# A minibinder against a Lentzea N-acetyltransferase

An arginine ends the chain of this N-acetyltransferase from Lentzea, placing a long, positively charged side chain beside a stretch of exposed β-strands. A 94-residue helical minibinder was modelled against that surface. All structures and outcomes below came from computation, so they are plausible predictions that no experiment has checked.

Target sequence (possibly one domain of the protein): MGFMRITNNEAESRYEAHEDDELVGFLDYRRVGESVLLVHTESLREGRGIGSKLAEFALHDLENDKVTVTCPFVKRYLEKHPDPRVTVR

Starting binder: QQQQAAAAAESEEARRRRRENLRRYAERFWQRQRRYYERRAAAGDASERELRLEFIDAALEEFARAGINLTEEEMIDLIEYLLERFYELMRRYQ

Binder helix 2 lay across the strands, meeting target Asp28, Arg30, Val32, Val39 and His40. Helix 3 reached from target Val32 and the Glu34 loop to the terminal Arg89. Each round mutated the incumbent, the best binder so far, and compared the variant with it.

## The two contact helices

Round 1 combined Leu53Met and Glu80His, and the calculation was indifferent. Methionine kept leucine's contacts with target Asp28 and Arg30, while histidine gave up a salt bridge to target Arg89 and only grazed it. The incumbent stayed.

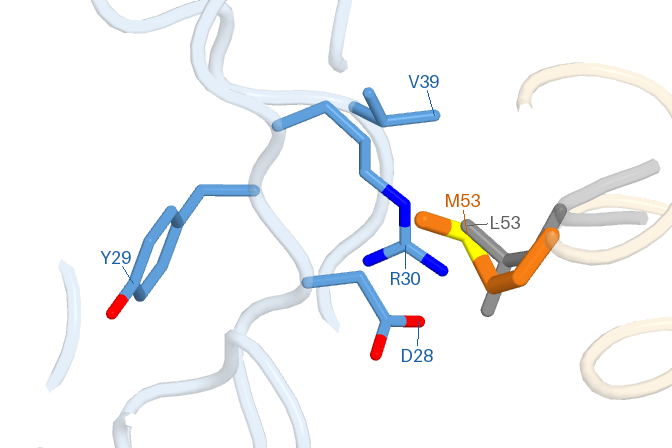
Leu53Met near target Asp28, Arg30 and Val39, with the old side chain gray, the new one orange and target residues blue. Here and below, any dashes link polar atoms that lie close in one sampled model; the text counts only contacts that most of the models share.

Asp57Glu with Glu72Trp, in round 2, was strongly disfavored. Asp57 had formed a salt bridge with target Arg30. Glu72 had hydrogen-bonded to the target's Glu34 backbone and Ser35, and paired with its Lys66. The variant could not be placed reliably, and neither mutation could be singled out.

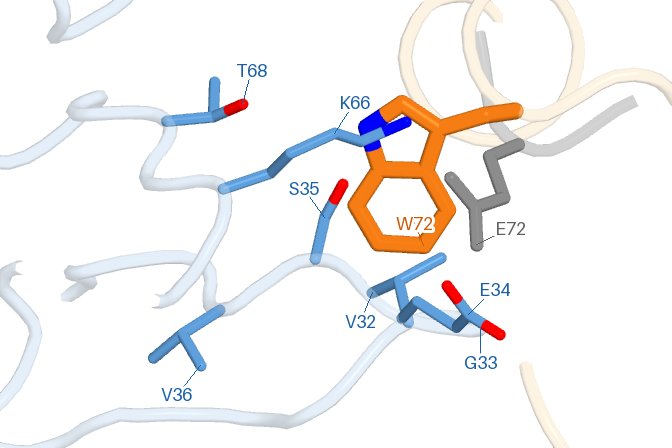
Glu72Trp, overlaid on the earlier pose, near target Glu34, Ser35 and Lys66.

## Positions away from the contact surface

Asn21Arg made no appreciable difference in round 3 and was not kept. Neither side chain at this helix 1 position made lasting contact with the target.

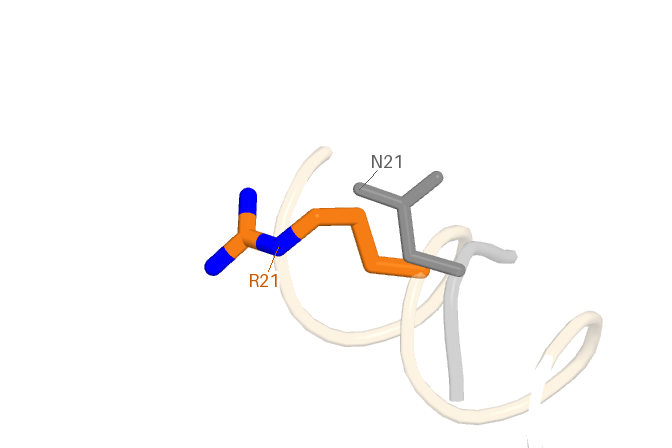
Asn21Arg, with no target residue close enough to draw.

In round 4, Tyr87Ala was favored by the calculation and entered the incumbent. Neither residue at this helix 3 position engaged the target steadily, and binder Arg52 stopped resting against target His40. The contacts did not explain the gain.

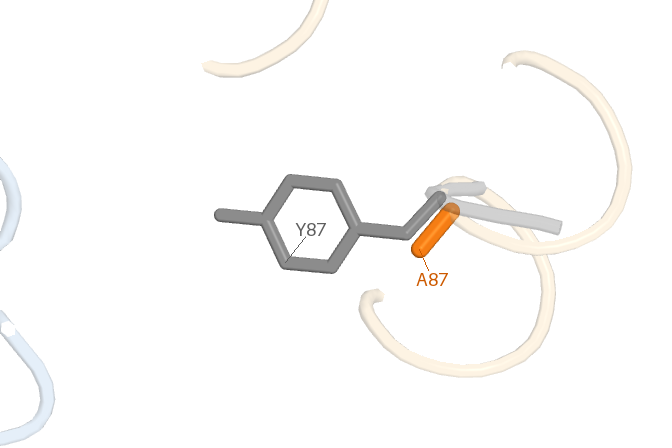
Tyr87Ala, with no target residue close enough to draw.

## Around the target's arginines

Round 5 introduced Asp77Trp and Glu80Asn, which were disfavored. Both acids had formed salt bridges with target Arg89. Tryptophan found no steady partner and asparagine scarcely reached the target, so removing both negative charges together was a plausible cause.

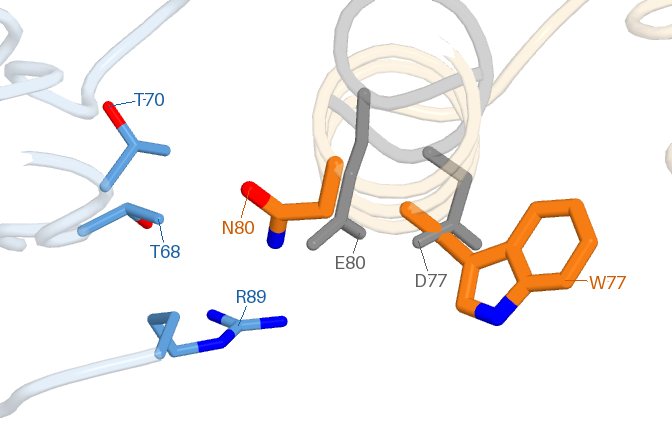
Asp77Trp and Glu80Asn near target Thr68, Thr70 and Arg89.

The calculation strongly disfavored Arg49Glu with Asp57Asn in round 6, and gave no dependable binding arrangement. Arg49 had lain against target Phe26 and His40 and paired with target Asp28, which glutamate would be expected to repel. Asparagine also removed the charge facing target Arg30. Either change could have been responsible.

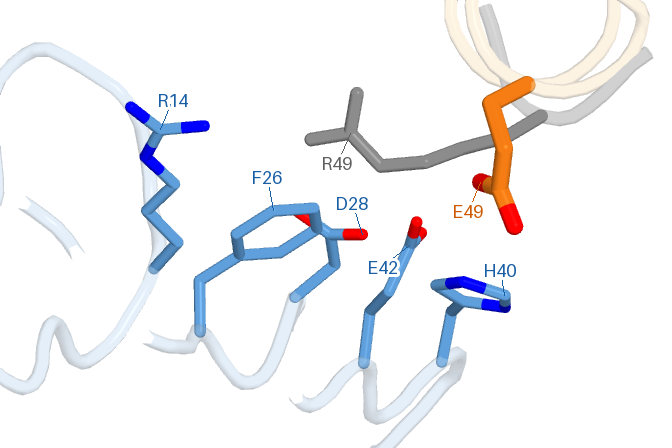
Arg49Glu, overlaid on the earlier pose, near target Arg14, Phe26, Asp28 and His40.

Round 7 tried Asp57Ser alone, and it was strongly disfavored. Serine hydrogen-bonded to target Arg30 but supplied neither the salt bridge nor the packing of aspartate. Binder Leu53 also lost its hold on target Asp28 and Arg30, suggesting that Asp57 helped seat this part of helix 2.

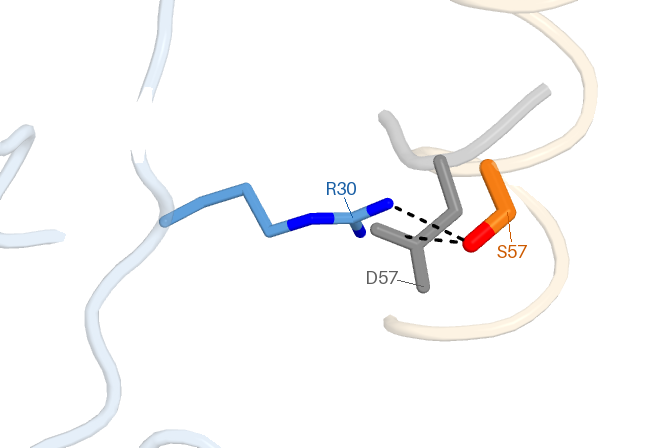
Asp57Ser beside target Arg30.

Glu80Gln, in round 8, came out level with the incumbent and was not adopted. Glutamine still lay against target Arg89, with a hydrogen bond to its backbone replacing the salt bridge. As round 1 had hinted, this charge appeared dispensable while Asp77 remained.

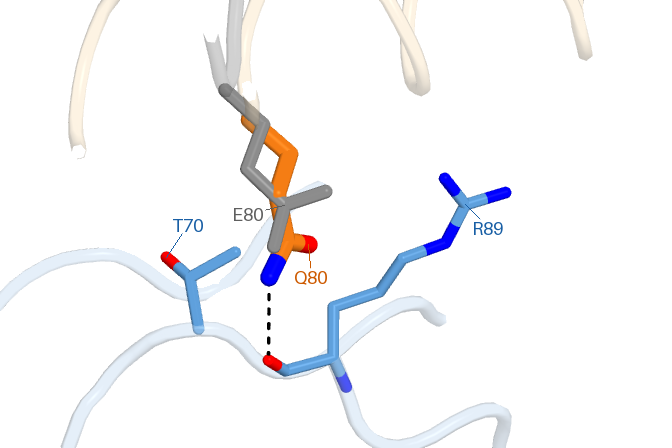
Glu80Gln near target Thr70 and Arg89.

Leu60Phe was heavily disfavored in round 9. Leucine had rested on target Val32, whereas the ring touched both Val32 and Arg30, and binder Asp57 no longer packed against that arginine. The extra bulk may have disturbed the neighboring charge pair.

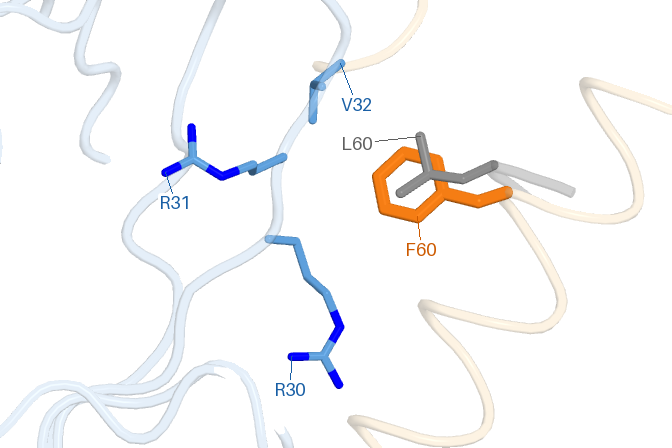
Leu60Phe near target Arg30, Arg31 and Val32.

Round 10 paired Leu53Met with Asp57Trp, and the calculation strongly disfavored the result. Methionine touched target Asp28 but no longer Arg30, while tryptophan lay against Arg30 without offering an opposite charge. Since the variant carrying Met53 had been tolerated in round 1, position 57 was the likelier cause.

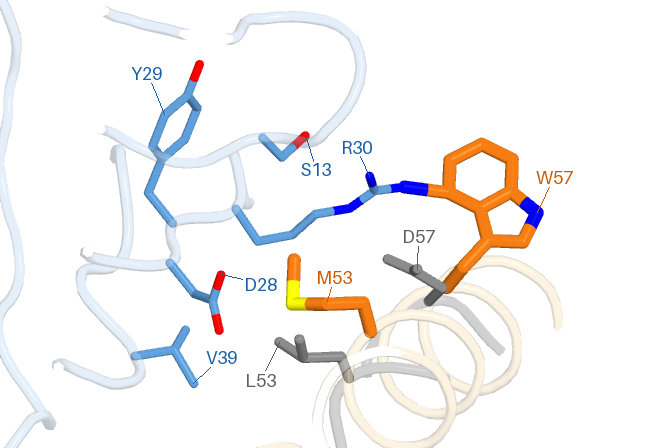
Leu53Met and Asp57Trp near target Asp28, Arg30 and Val39.

Phe55Leu and Asp77Ser were favored in round 11, and both were carried forward. Position 55, on helix 2, had no steady target contact before or after. Serine replaced the salt bridge to target Arg89 with a hydrogen bond, while binder Glu73 and Glu80 still offered negative charge nearby. The contacts gave no clear reason for the gain, and neither mutation was tested alone.

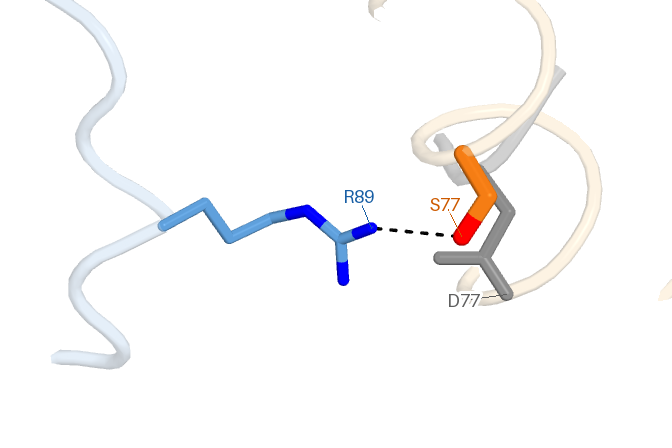
Asp77Ser beside target Arg89.

## The Glu34 loop and Val32 of the target

In round 12, Glu72Tyr with Glu73Ala was strongly disfavored. Tyrosine exchanged glutamate's polar links to target Glu34, Ser35 and Lys66 for packing on Val32, Ser35 and Thr68 and a hydrogen bond to Thr68. Alanine removed a salt bridge to target Arg89.

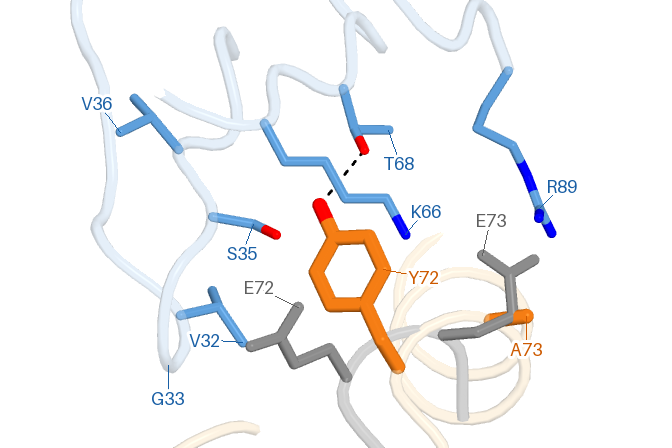
Glu72Tyr and Glu73Ala near target Val32, Ser35, Thr68 and Arg89.

Glu72Tyr alone was disfavored in round 13, though less severely. The ring leaned on target Ser35 without replacing glutamate's hydrogen bonds. Comparison with round 12 suggested that losing Glu73 had carried its own cost, perhaps because Asp77 was already gone.

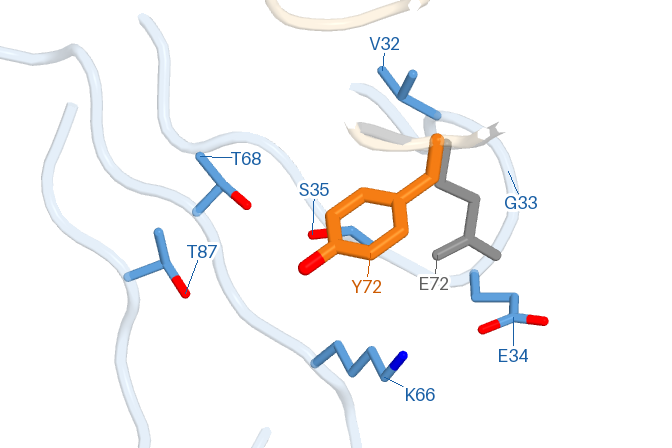
Glu72Tyr near target Glu34, Ser35 and Lys66.

The calculation disfavored round 14's Arg52Glu and Glu72Gln. Position 52 only brushed the target in either form. Glutamine hydrogen-bonded to the target backbone at Glu34 and Ser35 but lost the salt bridge to Lys66. The penalty could not be assigned to one mutation.

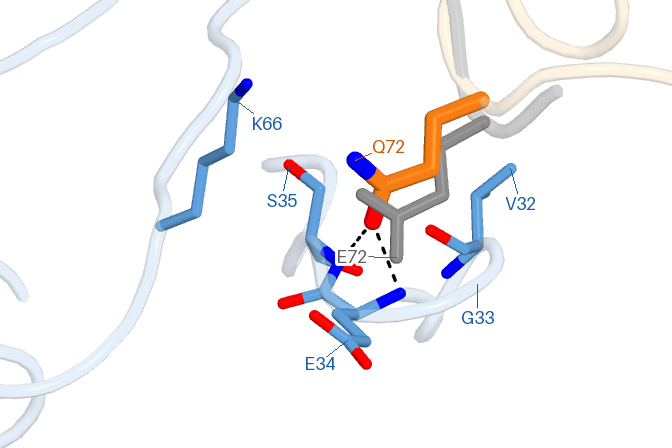
Glu72Gln near target Glu34, Ser35 and Lys66.

Leu60Val with Ile76Met was disfavored in round 15. Valine still touched target Val32, and methionine kept isoleucine's contacts with target Val32, Thr68 and Arg89 while adding Leu37. The contacts left the loss unexplained, although a shorter side chain at 60 or a more flexible one at 76 might have fitted less snugly.

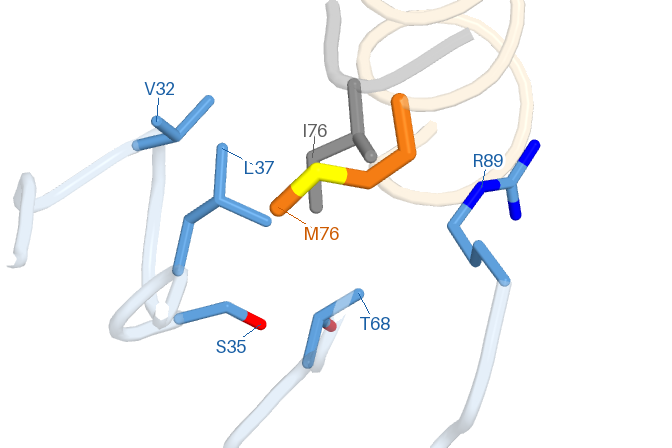
Ile76Met near target Val32, Leu37, Thr68 and Arg89.

Round 16 made the single mutation Ile76Asp, which was strongly disfavored and left the binder's placement uncertain. Isoleucine had nestled among target Val32, Thr68 and Arg89. Despite the nearby arginine, a charged group probably suited this largely nonpolar contact poorly.

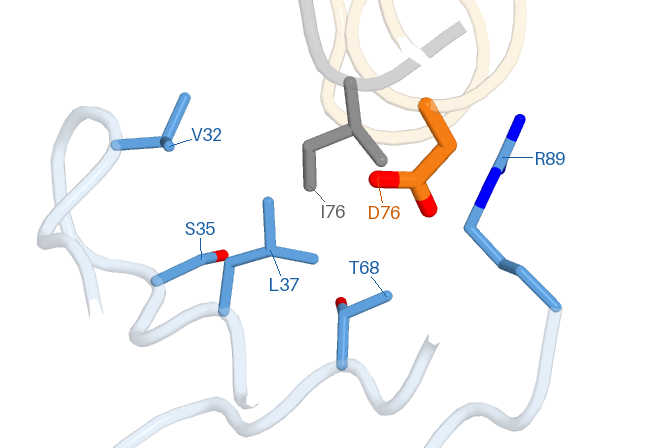
Ile76Asp, overlaid on the earlier pose, near target Val32, Leu37, Thr68 and Arg89.

Glu72Ser and Ser77Asp, in round 17, were favored by the calculation and joined the incumbent. Serine lost the salt bridge to target Lys66 but hydrogen-bonded to the backbone of target Val32 and Glu34, while the restored aspartate paired again with target Arg89. Binder Ile76 gained contact with target Leu37, and binder Ile79 with target Val32. A small polar residue may have let helix 3 settle closer, but the two mutations were not separated.

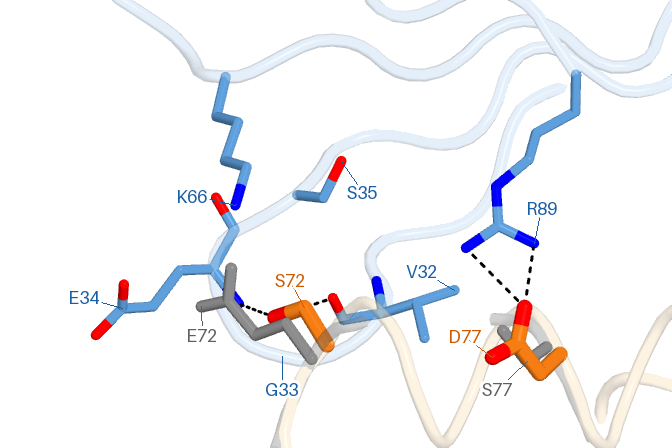
Glu72Ser and Ser77Asp near target Val32, Glu34 and Arg89.

## Helix 2 and the binder's amino-terminal region

Leu53Glu was strongly disfavored in round 18. Leucine had packed against target Asp28 and Arg30, whereas glutamate brought a like charge close to Asp28. Binder Asp57 and Leu60 also lost packing contacts, consistent with repulsion unsettling the helix.

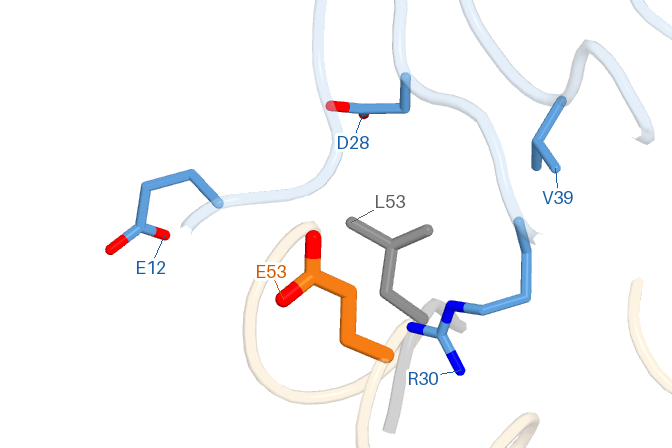
Leu53Glu near target Asp28, Arg30 and Val39.

Round 19 combined Gln1Asn and Arg19Met, which were neither favored nor disfavored. Neither position, at the chain's start and in helix 1, held a target contact before or after. The incumbent was retained.

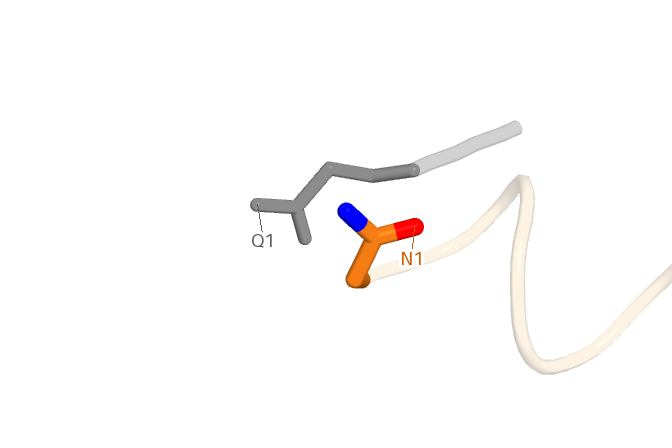
Gln1Asn, with the old binder overlaid on the new pose and no target residue close enough to draw.

## What the target wants from a binder

The best design was the round 17 incumbent, which differed from the start by Phe55Leu, Glu72Ser and Tyr87Ala. The calculation strongly favored it over the starting binder and modelled its interface with confidence.

Final binder: QQQQAAAAAESEEARRRRRENLRRYAERFWQRQRRYYERRAAAGDASERELRLELIDAALEEFARAGINLTSEEMIDLIEYLLERFAELMRRYQ

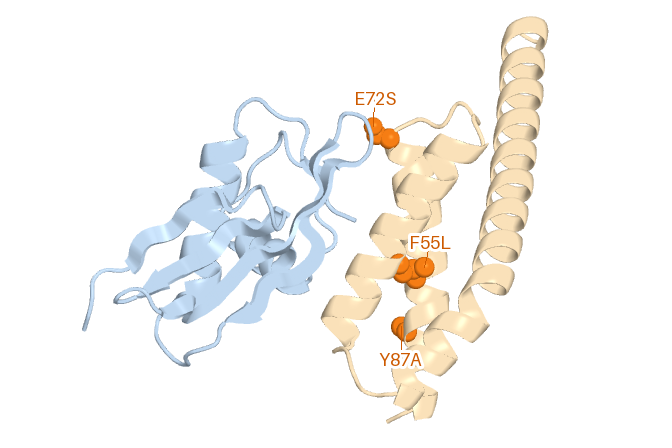
The final complex, with the target pale blue, the binder pale orange and side chains that differ from the start shown as orange spheres.

On helix 2, the predictions favored aspartate at binder position 57, opposite target Arg30, and every variant that replaced it fared much worse. They favored an uncharged, nonpolar residue at 53 and leucine at 60, against target Val32. Arg49 complemented target Asp28, although it was never mutated alone.

On helix 3, the preferred design placed Ile76 among target Val32, Leu37, Thr68 and Arg89, with Met75 and Ile79 also covering Val32. A small hydrogen-bonding serine at 72 met the target backbone. Glu73, Asp77 and Glu80 surrounded target Arg89, where losing one acid could be tolerated but variants lacking two were disfavored.

The predictions argued against acids at 53 or 76, aromatic rings at 60 or 72, and any loss of the aspartate facing target Arg30.